# Substitutions in a minibinder against alpha-1-acid glycoprotein

The target was alpha-1-acid glycoprotein.

Target sequence: MALSWVLTVLSLLPLLEAQIPLCANLVPVPITNATLDQISGKWFYIASAFRNEEHNKSIHEIQATFFYFTPNKTEDTIFLRQYQTRQNQCIYNTSYLNVQRENGTISKYVGGQEHFAHLLILRDRKTFMLAFEVNDEKNWGVSVYADKPETTEEQLGEFYEALDCLRIPRSDVVYTDQKKDKCEPLERQHEKEKKQEEGES

Starting binder sequence: MEELEERIREEIREAREEVGEDGDPDEQVEEIRRRLAEIIPGDDGDTVYIPVRLTNPDGEPVEYALEFPADPEEAREAIREAAR

Predicted complex (target, then binder):
């Protein structure tokens, strides 16, 4: 009879449950004009890890990726040109990303739903992470990008620290291999087409 | 050469109609690859890239670079022109 009241006090403790441990390198940082300048240009997708098994399967299909960010500081958008190799085939796409400066996020609509990622520039200013906003308990993911196709172990230190904090095992990290890239020929063709359009305008 | 180029364009159009242009571009490109493999002359080591431009369900452009073994230089030229 009264025994359930004792358990009620204990069940209030879970309602005050500890937040995800503080992760210094995952604290949101506002996006400024300097931030947008820093991420402008060509980047390489190096590695990622996702807690959710479905996302983890999806990232295994990606062999290599490089892309270009072209920020628009007036519109608070980023024009993305992405060259991705999957199943030994180059896939190119373009998209516009939205920027939420105060929140430190970038976003994209997919199937009518807006998906957000926190943008986190690493200390070397030659790498950045995207921390994906999903259900806190199940769906955190982190991806890391660099200005070169390969990185040193030191450059990935902050990425591994973020994974440790999120309790994502380092064994779950999926690395790309830019030597498998199939997109360089298409990139070259796009550059030729751009020159022809400029010469004929 | 013009016959091959025209045939490539026709096969791409027909593949898109069969799968449905509102569908997944991966499905469209698989059908396109299958059809083009039947008509592009094969050869022993050269590779030609045919860019195929589609639209995803969100209305964004997607481009696939299909690889094919290529025959003489003339066939390569016709393939590149047809993919434009």
């Amino acid at each position: 009879m009264a025994l359930s009241w004792v358990l009620t006090v204990l069940s209030l403790l879970p309602l005050l449950e500890a937040q995800i441990p503080l992760c210094a390198n995952l604290v949101p940082v506002p996006i400024t004009n300097a931030t947008l300048d820093q991420i402008s240009g060509k980047w390489f997708y190096i590695a990622s890890a996702f807690r959710n098994e479905e996302h983890n399967k999806s990232i295994h299909e990606i062999q290599a990726t490089f892309f270009y960010f072209t920020p628009n500081k007036t519109e608070d958008t980023i024009f993305l040109r992405q060259y991705q190799t999957r199943q030994n085939q180059c896939i190119y796409n373009t998209s516009y990303l939205n920027v939420q400066r105060e929140n430190g996020t970038i976003s994209k609509y997919v199937g009518g739903q807006e998906h957000f990622a926190h943008l986190l520039i690493l200390r070397d200013r030659k790498t950045f992470m995207l921390a994906f906003e999903v259900n806190d308990e199940k769906n955190w993911g982190v991806s890391v990008y660099a200005d070169k196709p390969e990185t040193t172990e030191e450059q990935l230190g902050e990425f591994y620290e973020a994974l440790d904090c999120l309790r994502i095992p380092r064994s779950d990290v999926v690395y790309t291999d830019q030597k498998k890239d199939k997109c360089e020929p298409l990139e070259r063709q796009h550059e030729k087409e751009k020159k022809q359009e400029e010469g004929e305008s | 050469m013009e016959e091959l180029e025209e045939r490539i364009r026709e096969e791409i159009r027909e593949a898109r109609e069969e799968v449905g242009e509102d569908g997944d571009p991966d499905e469209q490109v698989e059908e396109i690859r299958r059809r083009l493999a039947e008509i592009i002359p094969g050869d022993d080591g050269d590779t030609v890239y045919i860019p195929v431009r589609l639209t995803n369900p969100d209305g964004e452009p997607v481009e696939y670079a299909l690889e094919f073994p290529a025959d003489p230089e003339e066939a390569r030229e016709a393939i590149r022109e047809a993919a434009r």

All structures and binding changes described here came from a computational model, not from measurement.

## V29Q and E63Q

The first mutant combined V29Q and E63Q, and it was predicted to impair binding severely relative to the starting design. Binder V29 had only grazed target Q89, whereas E63 had paired its backbone with target Y92, rested against Y92 and L186, and hydrogen-bonded to H190. The mutant could not be placed reliably on the target, and neither substitution could be singled out.

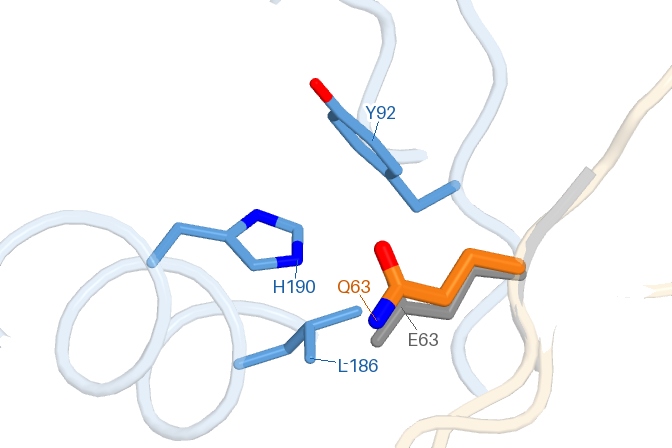
E63Q is shown with the old side chain in gray, the new one in orange, and target Y92, L186 and H190 in blue. In every panel, a dashed line is a polar contact in that particular model; the discussion ignores those that don't recur across predictions.

## P61I

P61I weakened predicted binding. Proline and isoleucine both made only light contact with target Y92, N93 and T94, but the neighboring binder residue E60 lost its hydrogen bond to target S95. Replacing the proline may have shifted this end of the binder's second strand.

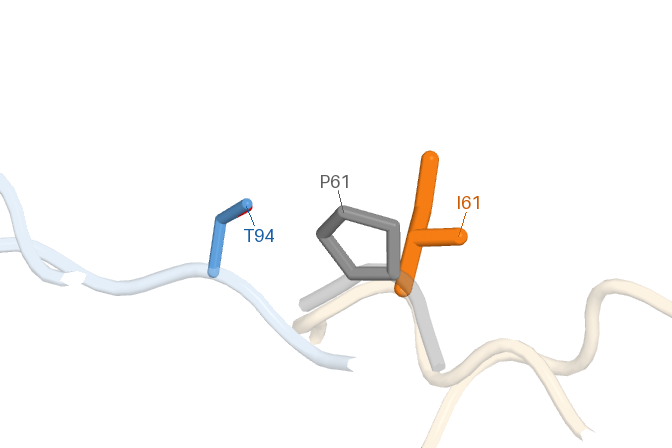
P61I is shown beside target T94.

## E63Y and A65Y

The computed outcome of E63Y with A65Y was a far less stable complex. Binder E63 and A65 had formed backbone hydrogen bonds with target Y92 and C90, respectively, and both lay against L186. No dependable binding mode emerged, possibly because two aromatic rings could not fit beside the paired strands.

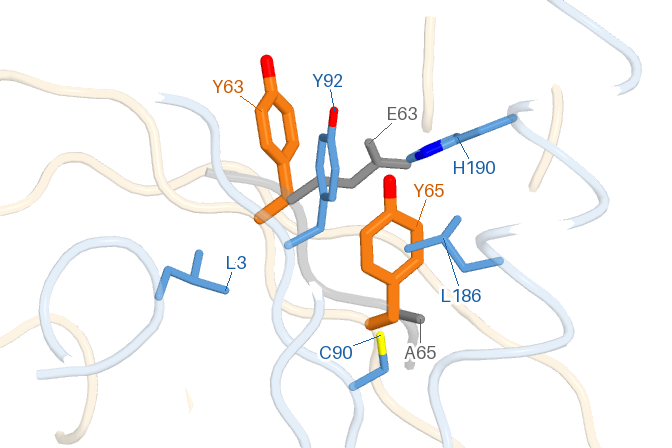
E63Y and A65Y are shown with target L3, C90, Y92, L186 and H190.

## E63Y

Evaluated alone, E63Y gave a binder expected to bind far more weakly than the current lead, still the starting design. This one substitution was enough to leave the binder's placement uncertain. Tyrosine retains the backbone groups that paired with target Y92, so crowding near L186 or loss of the hydrogen bond to H190 was the likelier cause.

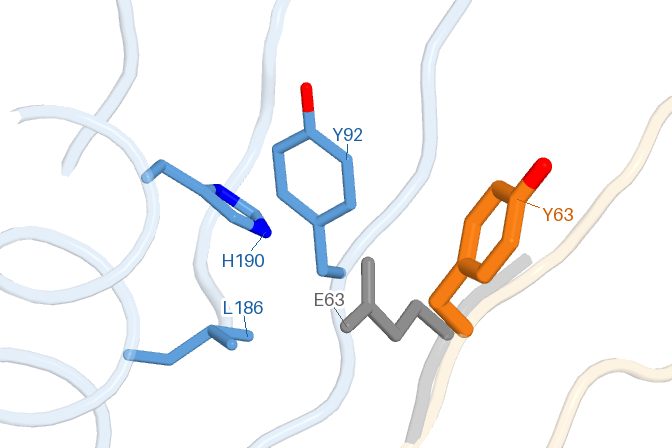
E63Y is shown with target Y92, L186 and H190.

## V62H and E67V

What V62H and E67V did to modeled binding was weaken it sharply. Binder V62 had brushed target I91, Y92 and N93, and E67 had formed a salt bridge with target K182. Valine cannot supply that charge, and histidine may have suited the strand less well, but the effects were not separated and no reliable complex was obtained.

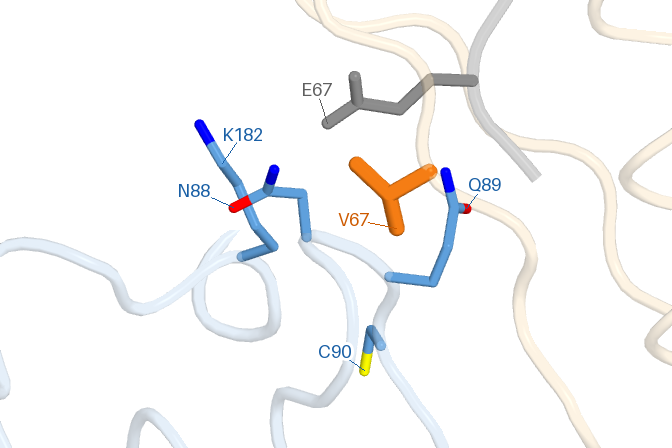
E67V is shown with target N88, Q89, C90 and K182.

## D71S

When D71S was modeled, it appeared to leave binding essentially unaffected. Neither aspartate nor serine at this binder loop position made a lasting contact with the target. The substitution was not kept.

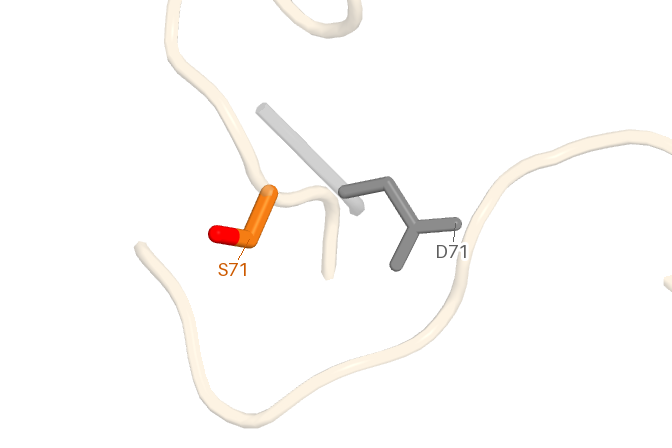
D71S is shown with no target residue close enough to draw.

## D58L and E60Q

D58L with E60Q weakened predicted binding. Binder D58 had rested against target V110 and hydrogen-bonded to the G111 backbone, while E60 had a hydrogen bond to target S95 and a salt bridge with K108. The mutant's position was uncertain, but removing both carboxylates plausibly undermined this polar patch.

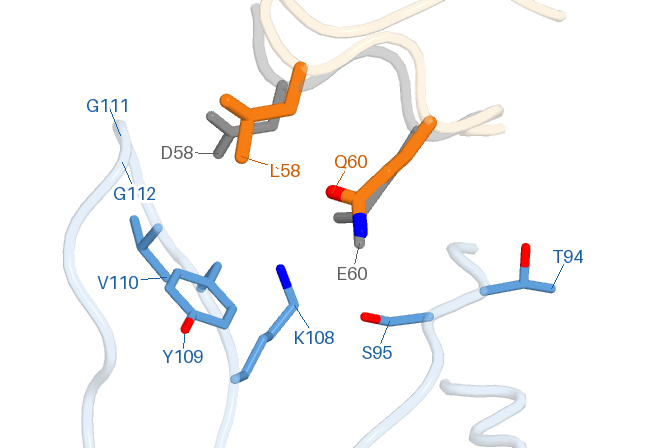
D58L and E60Q are laid onto the earlier design's pose, near target S95, K108, V110 and G111.

## R33V and D71S

The predicted outcome of R33V with D71S was a greatly destabilized complex. Binder R33 had hydrogen-bonded to target Q89, which a valine side chain cannot do, and the mutant had no well-defined placement. Because D71S alone had changed little, R33V was probably responsible, through the lost bond or valine's poor fit in a helix.

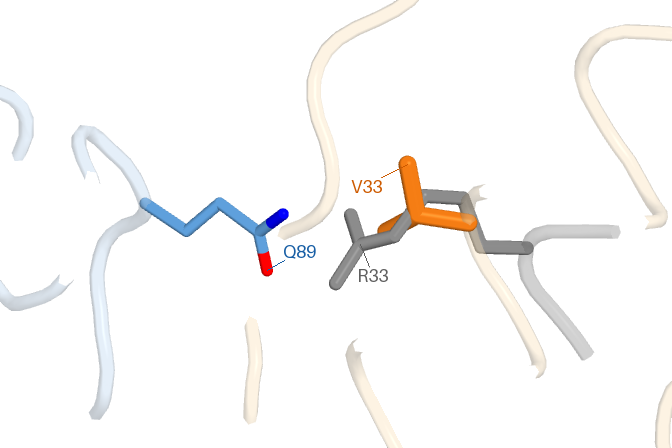
R33V is shown beside target Q89.

## R35E

R35E gave a binder predicted to bind more strongly than the current lead. Neither residue at this loop position engaged the target steadily, and binder D58 lost its packing against target V110, so the contacts did not explain the gain. The mutant became the current lead.

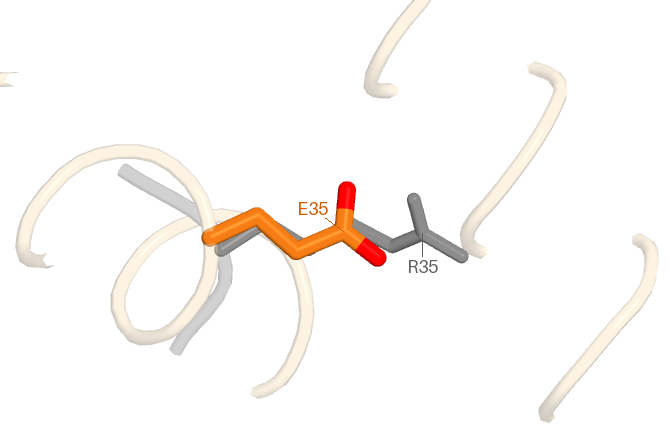
R35E is shown with no target residue within drawing range.

## A37D and P61I

Together, A37D and P61I strengthened modeled binding. Binder position 37 had no persistent target contact before or after, and I61 skimmed target Y92, N93 and T94 as proline had. In the binder's first helix, however, E11 gained a hydrogen bond to target Q89 and E18 a salt bridge with target R86, suggesting a change in how the binder sat.

P61I alone had been unfavorable in the starting design, so the gain could have reflected A37D, the pair, or the presence of R35E. Both substitutions were carried forward.

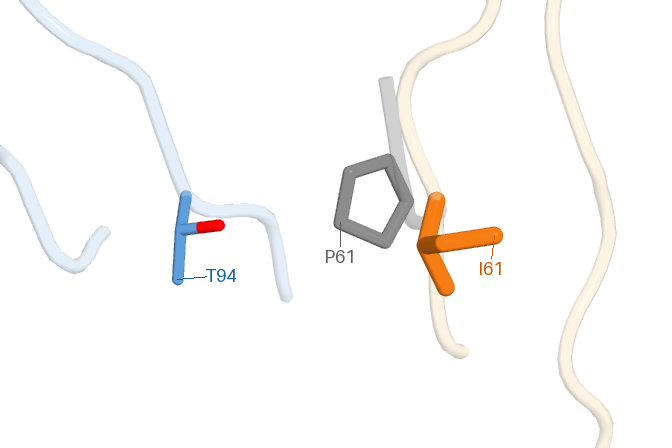
P61I is shown next to target T94.

## E14R and E21Y

E14R and E21Y were modeled together and appeared to impair binding. Neither binder position held a steady target contact before or after, leaving the loss unexplained by contacts. Reduced negative charge on either side of binder E18, the partner of target R86, was one possible cause.

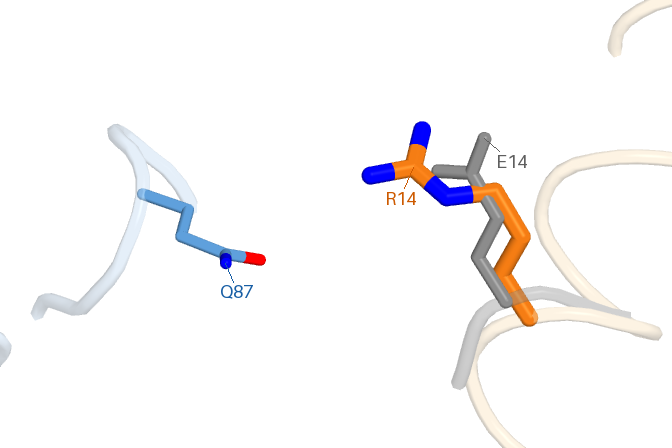
E14R is shown beside target Q87.

## P25L

P25L improved predicted binding. Neither side chain made a stable contact with the target, so any explanation was indirect: leucine may have altered the start of the binder's second helix or its internal packing. P25L joined R35E, A37D and P61I in the current lead.

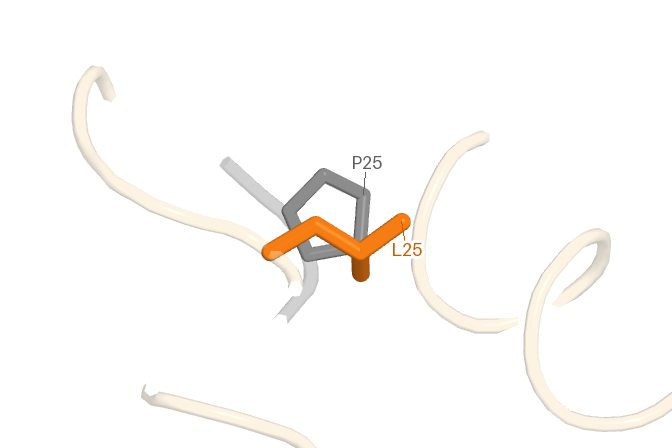
P25L is shown with no target residue near enough to include.

## Y49R

The computed outcome of Y49R was a much less stable complex. In the binder's first strand, arginine still lay against target P185 as tyrosine had, but binder A65 lost its contact with target L186. A flexible, charged side chain probably suited this nonpolar patch less well than an aromatic ring.

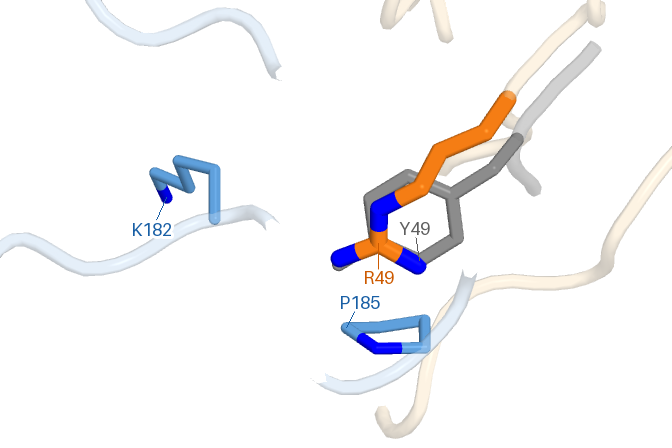
Y49R is shown with target K182 and P185.

## E11D and E38D

The mutant carrying E11D and E38D was expected to bind about as strongly as the current lead. The shorter binder D11 only grazed target Q89, giving up a hydrogen bond, while D38 avoided the close approach that E38 had made to the like-charged target E193. The loss and the relief may have offset each other. Neither substitution was kept.

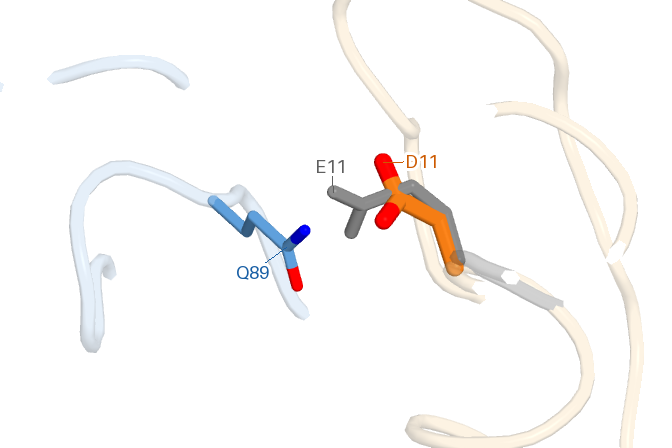
E11D is shown beside target Q89.

## D58R and A65D

What D58R and A65D did to predicted binding was weaken it greatly. Binder D58 had hydrogen-bonded to the backbone of target G111, and A65 had paired with target C90 and sat against L186. The mutant could not be positioned with confidence. Reversing a charge near target K108 or placing a carboxylate against a leucine could each have contributed.

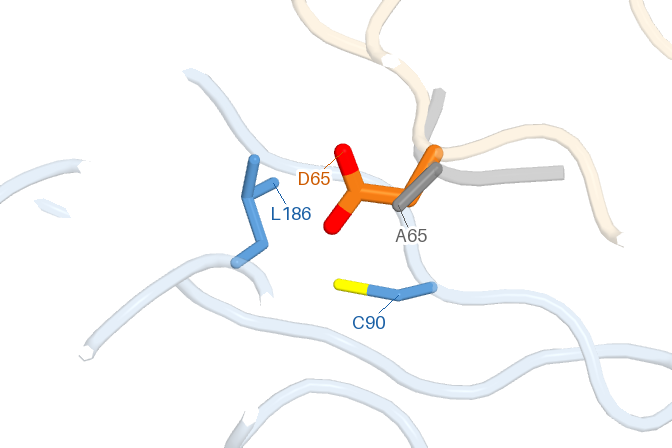
A65D is laid onto the earlier design's pose, with target C90 and L186.

## The final design and the target's preferences

The best design carried P25L, R35E, A37D and P61I and was predicted to bind far better than the starting design.

Final sequence: MEELEERIREEIREAREEVGEDGDLDEQVEEIRRELDEIIPGDDGDTVYIPVRLTNPDGEIVEYALEFPADPEEAREAIREAAR

Its interface was modeled with confidence and kept the original strand pairing. Binder I40 now lay against target P185, L186 and Q189, and binder D43 formed a salt bridge with target R188. The starting contacts of binder D26 and R33 with target R86 and Q89 had given way to those of E18 and E11.

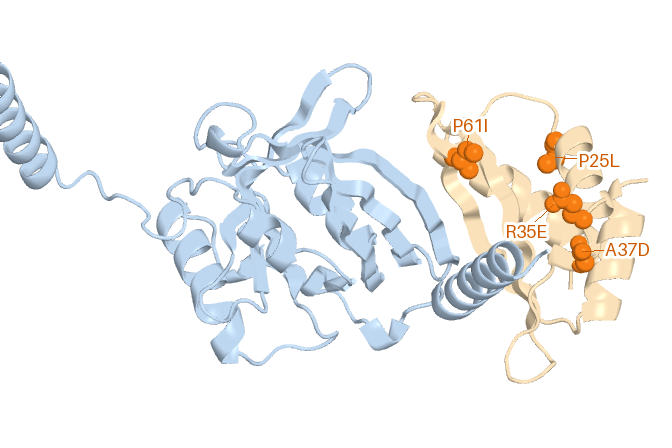
The final complex is shown with the target in pale blue, the binder in pale orange, and side chains that differ from the start as orange spheres.

Overall, the predictions favored a binder strand paired with target C90 and Y92, with glutamate at binder position 63 reaching target H190, Y64 against target I91, and a small nonpolar residue at 65. They also favored aromatic or aliphatic cover for target P185 and L186, supplied by binder Y49 and I40. Around this core, the acidic binder residues E18, D43, E60 and E67 met target R86, R188, K108 and K182, respectively, while binder E11 and D58 provided hydrogen bonds. Most of these positions were not tested singly.

The predicted gains came from positions with little or no direct target contact. The changes to avoid were tyrosine at binder position 63, arginine at 49 and, on the weaker evidence of paired substitutions, bulk or charge at 65, valine at 33, and removal of the acidic side chains at 58, 60, 63 and 67.